Target, a transposase DDE domain-containing protein from Desulfarculaceae: MSNLQRMGGKSCTYYVRKRCTRTTSPEDSEAVRCTLLEARRQVGARTLDRLDRLKRLADPLDREVARRHVIQKNLDAITRLSCPRYVPQSGRGPLCVHQHLIYCLLLMPACSGRCDHFLLRREHRAAQGGVA

Starting minibinder: NRFIRRAKRKVRKLLERILKNMDDKEKGKIILKELNDLFYDVSEELKNAPMSPDEFHELIFVSDAISYLIFVVEYLQQ

Backbone model:
Amino acid sequence: MSNLQRMGGKSCTYYVRKRCTRTTSPEDSEAVRCTLLEARRQVGARTLDRLDRLKRLADPLDREVARRHVIQKNLDAITRLSCPRYVPQSGRGPLCVHQHLIYCLLLMPACSGRCDHFLLRREHRAAQGGVA
Amino acid sequence: NRFIRRAKRKVRKLLERILKNMDDKEKGKIILKELNDLFYDVSEELKNAPMSPDEFHELIFVSDAISYLIFVVEYLQQ
């Protein structure tokens, strides 16, 4: 993308920091989620898979000890996850400058300017004095 | 932050109860309700309360921990 700002895109309701936040399907929405939050979900899924496999242990005491360990260890893993693109943001708002709601703007496509899905932001209209 | 300290304490206590009662479906239902109530409270705080970036980050981690524990308890209820 050139150094020039894209014409006409800034007033679109989907425009956030040069990215298009319009999702076209639930699958597309999931693909652009924050990497940190997504990694946390994956730890959860691995936890359940491990708990399932522990059903095969014959000794109930061994099974209880192993389940406790899996649950605690994966909880610890969730609380220590980090993101290599994390840039902290001060003040009220998301914890990372790239975060928009549950999504990562770095994973969303760049706004190409006005497009067939353009939708004028209501607050932008009001801010520009929409008397006319 | 008093809310965050309190939420962390509640999560720790709920974790201990989950680990103690992994095969008890009746207690699991009670724990799940408490987890959902706490998740709601944390979600409302994230939406409405002013907080520093460090506090917000901490509370997001608490929210994720609660979600993980709900996921685990729901599995144990099957």

All structures were predicted, and variants were compared by a computed score for the interface, with nothing measured in the lab.

## Variant 1: Y68S

Y68S, in the binder's third helix, was inferior to the starting sequence by the score. Tyr68 had rested against target Thr47, Asn74, Leu75 and Ile78, with hydrogen bonds to Thr47 and the Ile71 backbone. With serine, no reliable complex was predicted, probably because it kept a hydroxyl but lacked the ring's bulk and reach.

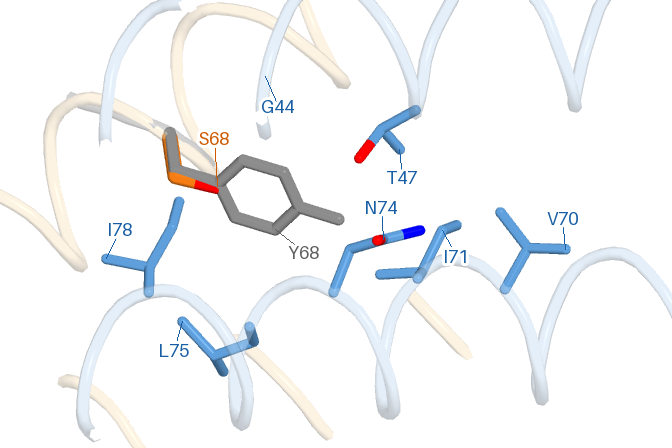
Y68S overlaid on the parent's pose near target Thr47, Ile71 and Leu75, with the old side chain gray, the new one orange and target residues blue. Only one of the repeated predictions is pictured each time, with dashes for its possible hydrogen bonds; a bond that most other predictions lack is treated as absent in the text.

## Variant 2: K47Q and Y68A

Pairing K47Q in helix 2 with Y68A gave an inferior score. Binder Lys47 had made no stable target contact, so the loss of the Tyr68 ring seemed the likelier reason that the binder's placement became uncertain.

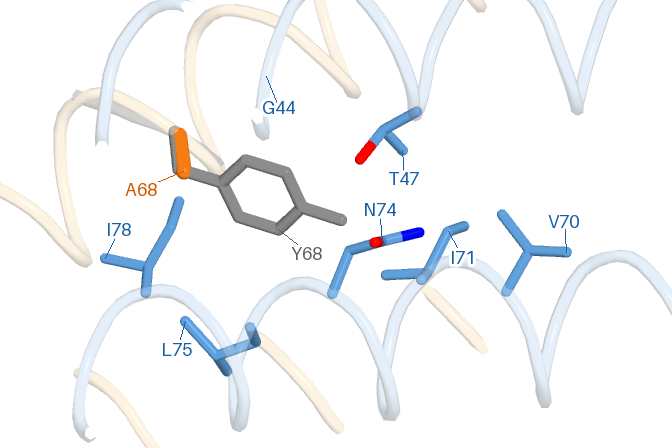
Y68A overlaid on the parent's pose near target Thr47, Asn74 and Ile78.

## Variant 3: Y68F and F71E

Y68F and F71E, both in helix 3, were together far superior by the score and gave the new parent sequence. Phe68 lost the tyrosine's hydrogen bonds but kept its packing. Glu71 only grazed target Gly44 and Leu48, where Phe71 had packed, and binder Leu19 gained a backbone hydrogen bond to target Arg68. These contacts did not readily explain so large a gain.

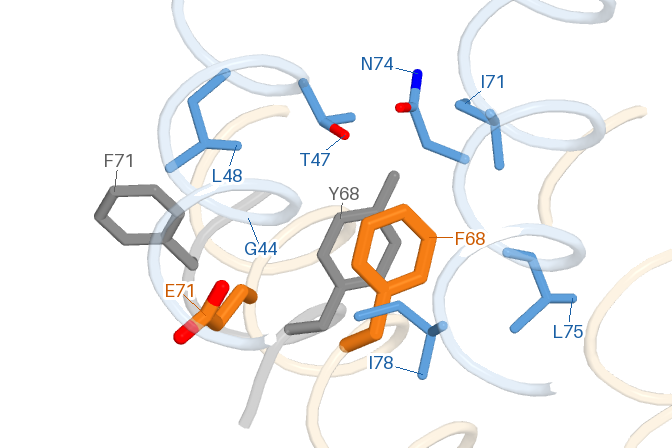
Y68F and F71E beside target Gly44, Thr47, Leu48 and Leu75.

## Variant 4: A65L and Y75Q

The helix 3 swaps A65L and Y75Q scored as far inferior to the parent sequence. Tyr75 had packed against target Leu48, Leu51 and Asp52 and hydrogen-bonded to Asp52 and Lys55, while Ala65 had lain near target Leu75, Ile78 and Thr79. No dependable pose emerged, perhaps through loss of the ring, crowding by the larger leucine, or both.

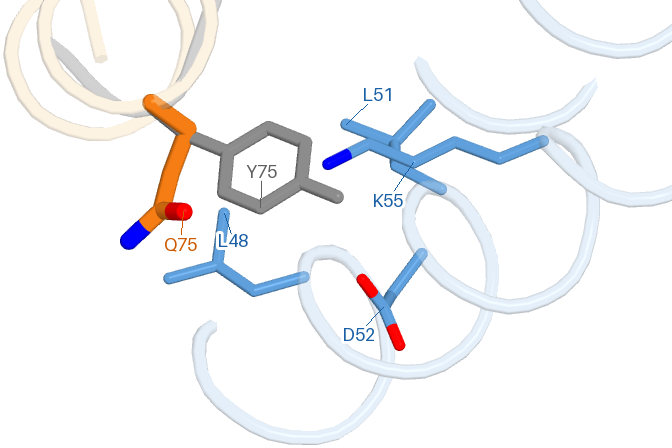
Y75Q overlaid on the parent's pose near target Leu48, Leu51, Asp52 and Lys55.

## Variant 5: L15F and F56L

With L15F in helix 1 and F56L in helix 3, the score was far inferior. Leu15 had leaned on target Leu75, and Phe56 on the target loop at Pro88 and Gln89. Both positions stayed hydrophobic, yet the binder could not be placed reliably, suggesting that shape mattered at one or both.

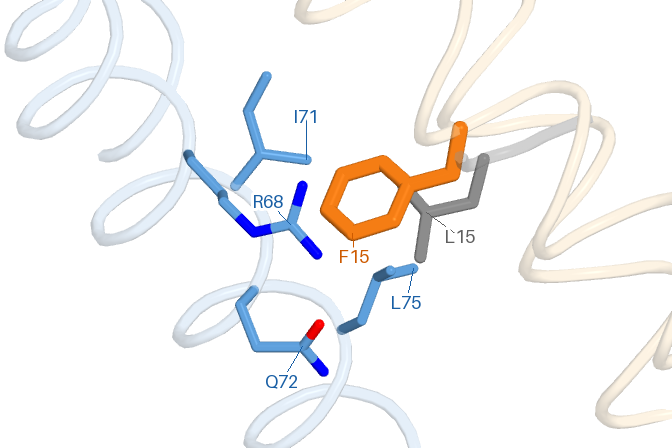
L15F beside target Ile71, Gln72 and Leu75.

## Variant 6: L46A and F68P

L46A in helix 2, combined with F68P, was far inferior by the score. Leu46 had only brushed target Ser90, whereas Phe68 had sat among target Thr47, Asn74, Leu75 and Ile78. Proline removed that ring and, lacking a backbone NH, may have distorted helix 3. The predicted pose was uncertain.

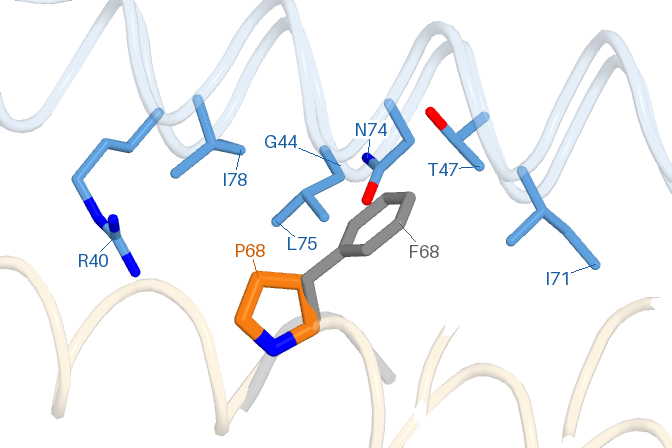
F68P among target Thr47, Asn74, Leu75 and Ile78.

## Variant 7: E71S

The single swap E71S proved far inferior by the score. Glu71 had lightly touched target Gly44 and Leu48; serine reached only Leu48, and the binder shifted. Such slight contacts hardly accounted for the drop, but glutamate's length or charge may have helped orient the binder on this arginine-rich surface.

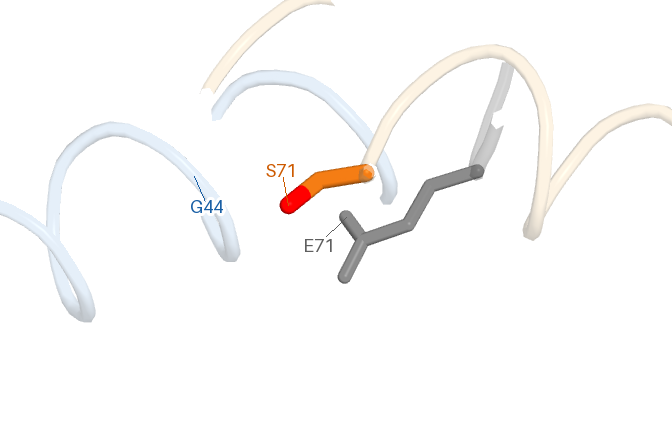
E71S beside target Gly44.

## Variant 8: L19D and Y75K

L19D in helix 1 and Y75K made a variant far inferior to the parent sequence by the score. Leu19 had packed against target Arg68 and Ile71, and Tyr75 had covered target Leu48 and Leu51. Both swaps brought charge to hydrophobic contacts, a plausible reason that no convincing complex was predicted.

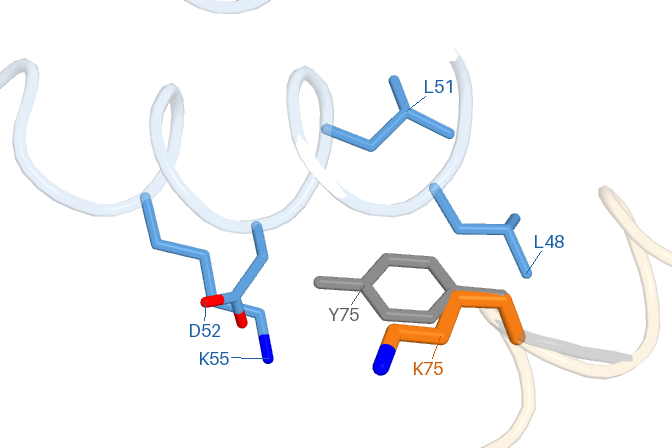
Y75K overlaid on the parent's pose near target Leu48, Leu51 and Asp52.

## Variant 9: L76H

L76H, near the end of helix 3, scored as far inferior. Leu76 had made only glancing contact with target Arg67, too little to explain why histidine left the pose unresolved. The leucine may instead have supported the binder's own fold.

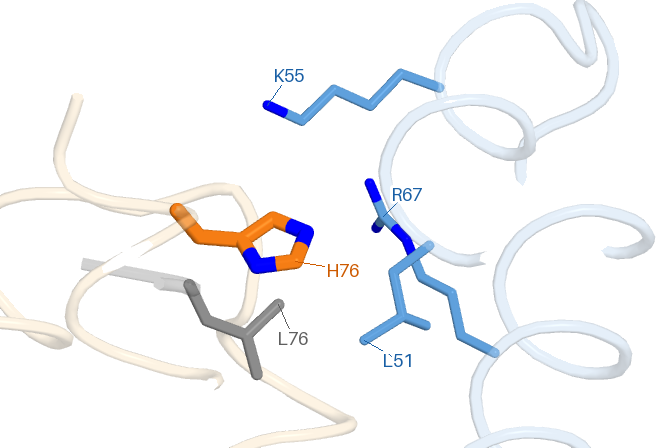
L76H with target Leu51, Lys55 and Arg67.

## Variant 10: L19Y and Y75L

The score for L19Y with Y75L was far inferior. Leucine at binder position 75 could not reproduce the tyrosine's hydrogen bonds to target Asp52 and Lys55, and tyrosine at 19 may have been too bulky beside target Arg68 and Ile71. Either could have cost the binder its well-defined placement.

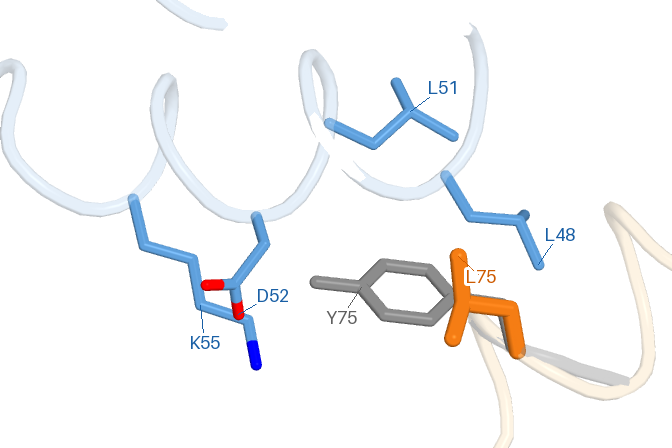
Y75L overlaid on the parent's pose near target Leu51, Asp52 and Lys55.

## Variant 11: D23N and P53S

D23N, in the loop after helix 1, and P53S, in helix 3, were jointly inferior by the score. Neutral Asn23 lost the aspartate's salt bridge to target Arg67, and Ser53 lost the proline's faint contact with target Pro88. Binder Leu15 and His57 also stopped packing against the target, and Leu19 lost its backbone hydrogen bond, suggesting a wider loosening.

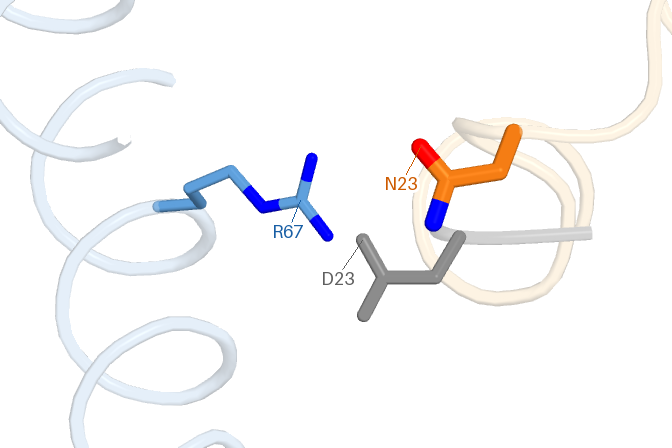
D23N beside target Arg67.

## Variant 12: F68I and L69V

The neighboring swaps F68I and L69V produced a far inferior score. Leu69 had scarcely reached target Leu75, while Phe68 had packed broadly there. The pose became unreliable, possibly because isoleucine could not replace a flat ring, or because two adjacent β-branched residues suited the helix poorly.

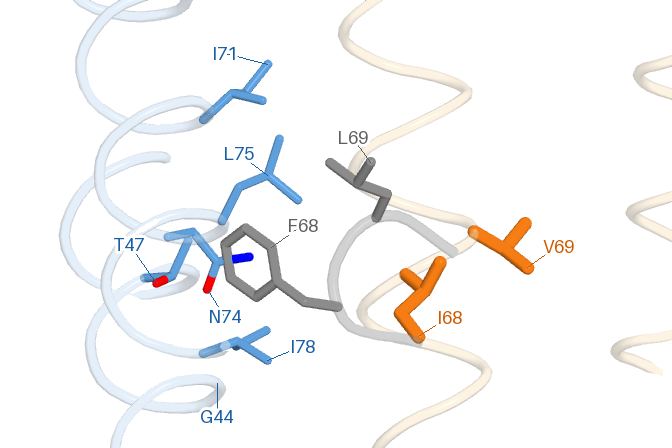
F68I and L69V near target Thr47, Asn74, Leu75 and Ile78.

## Variant 13: F56H

F56H was superior by the score and was carried forward. Where Phe56 had rested on target Pro88 and Gln89, histidine hydrogen-bonded to the backbone of target Gln89 and Gly91. A polar ring apparently suited this loop's exposed backbone, even though binder Tyr75 lost its hydrogen bond to target Lys55.

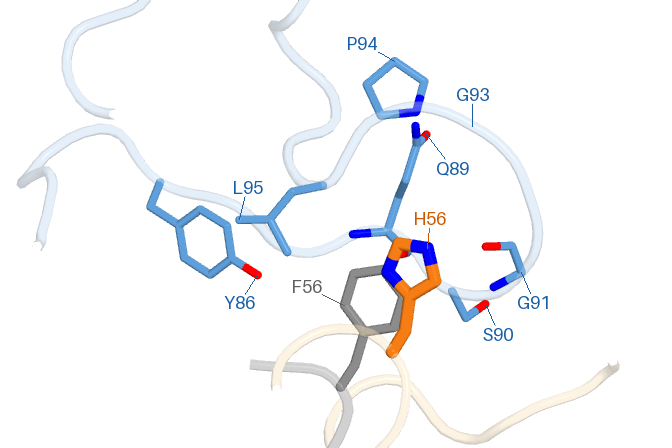
F56H beside target Tyr86, Gln89, Gly91 and Leu95.

## Variant 14: K47D and V72K

K47D in helix 2 with V72K in helix 3 was far inferior to the new parent sequence by the score. Lys47 had by now formed a backbone hydrogen bond to target Arg92, and Val72 had sat against target Ile71. Putting a charge into that hydrophobic contact may explain the lack of a credible pose, though neither swap was tested alone.

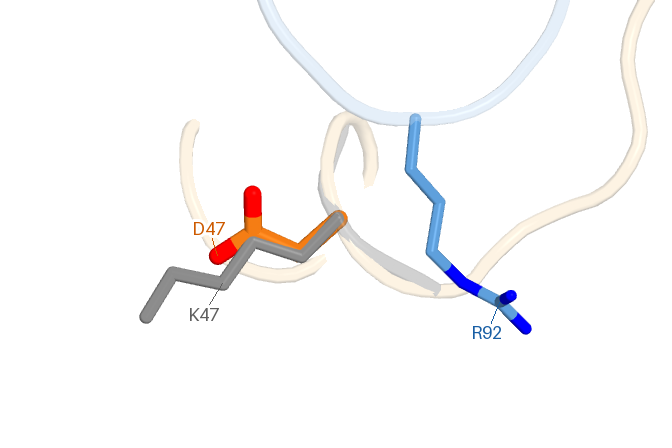
K47D overlaid on the parent's pose near target Arg92.

## Variant 15: R12K

R12K, in helix 1, left the score essentially unchanged and was not kept. Neither side chain made a lasting contact with the target, and the swap preserved the positive charge.

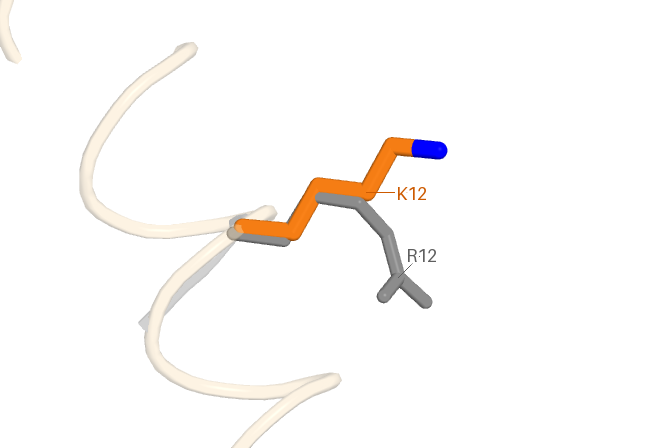
R12K, with no target residue close enough to be drawn.

## Variant 16: F61I and F68Y

F61I and F68Y, both in helix 3, scored as superior and entered the parent sequence. Ile61 settled against target Thr79 and Leu81, which Phe61 had only skimmed. Tyr68 recovered its hydrogen bonds to target Thr47 and the Ile71 backbone, and the backbones of binder Lys47 and target Gly91 formed another. A closer fit at 61 and the restored hydroxyl could each have contributed.

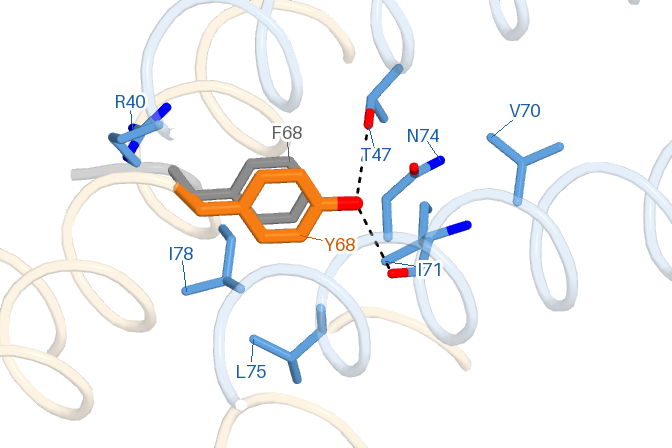
F68Y among target Thr47, Ile71, Asn74, Leu75 and Ile78.

## Variant 17: I60S and D64F

The helix 3 pair I60S and D64F was superior by the score and was retained. Phe64 kept the aspartate's packing and backbone hydrogen bond with target Arg40 and also reached target Leu36 and Leu37. Ser60 gave up most of the isoleucine's contact with target Tyr86 and Leu95, while binder His57 gained a hydrogen bond to the backbone of target Cys83. Covering the two leucines plausibly outweighed the loss, although the swaps were not separated.

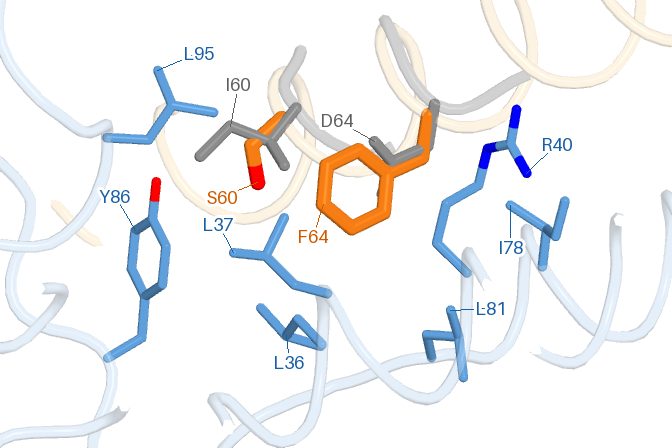
D64F and I60S with target Leu36, Leu37, Arg40, Tyr86 and Leu95.

## Variant 18: L19I

L19I scored about level with the parent sequence and was not adopted. Isoleucine kept the leucine's contacts with target Arg68 and Gln72 but lost Ile71. New packing between binder Leu15 and target Gln72 may have compensated.

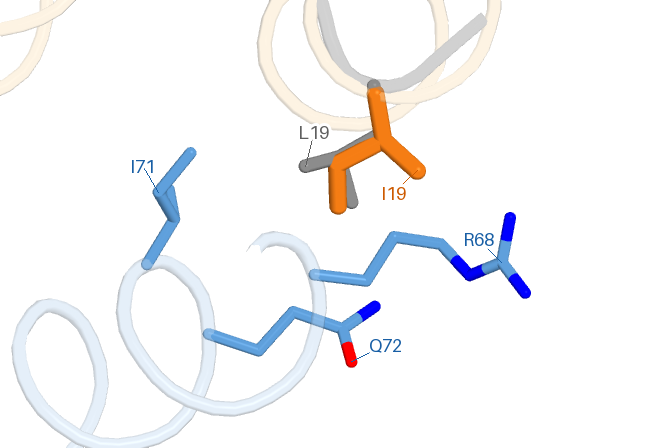
L19I beside target Arg68, Ile71 and Gln72.

## The final design and what the predictions favored

Variant 17 was the best overall and far superior to the start by the score, with a confidently predicted interface. It carried F56H, I60S, F61I, D64F and F71E, with position 68 back at tyrosine.

Final sequence: NRFIRRAKRKVRKLLERILKNMDDKEKGKIILKELNDLFYDVSEELKNAPMSPDEHHELSIVSFAISYLIEVVEYLQQ

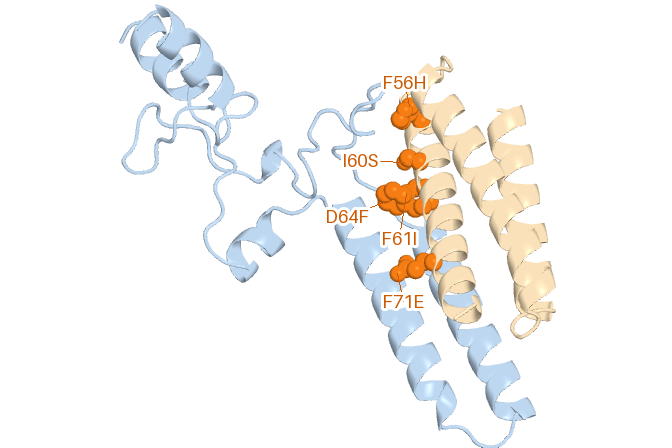
The final complex, with the target pale blue, the binder pale orange and side chains that differ from the start as orange spheres.

The predictions favored a row of aromatic residues on binder helix 3 facing the target's helices: Phe64 over Leu36 and Leu37, tyrosine or phenylalanine at 68 between Thr47 and Leu75, and Tyr75 covering Leu48 and Leu51 while hydrogen-bonding to Asp52 and Lys55. Binder position 71 did best as glutamate, which formed a salt bridge with target Arg40 in the final model.

Against the target's loops, the best design offered the polar rings of His56 and His57 and the branched Ile61. Its His56 ended up hydrogen-bonded to target Tyr86. Aliphatic side chains at binder positions 15, 19 and 72 met the target helix bearing Ile71 and Leu75, and binder Asp23 paired with target Arg67.

The predictions disfavored serine at binder positions 68 and 71 and histidine at 76. Paired swaps also argued, less directly, against other nonaromatic residues at 68, replacing Tyr75, neutralizing Asp23, placing large rings at 15 or 19, and putting charge at 19 or 72.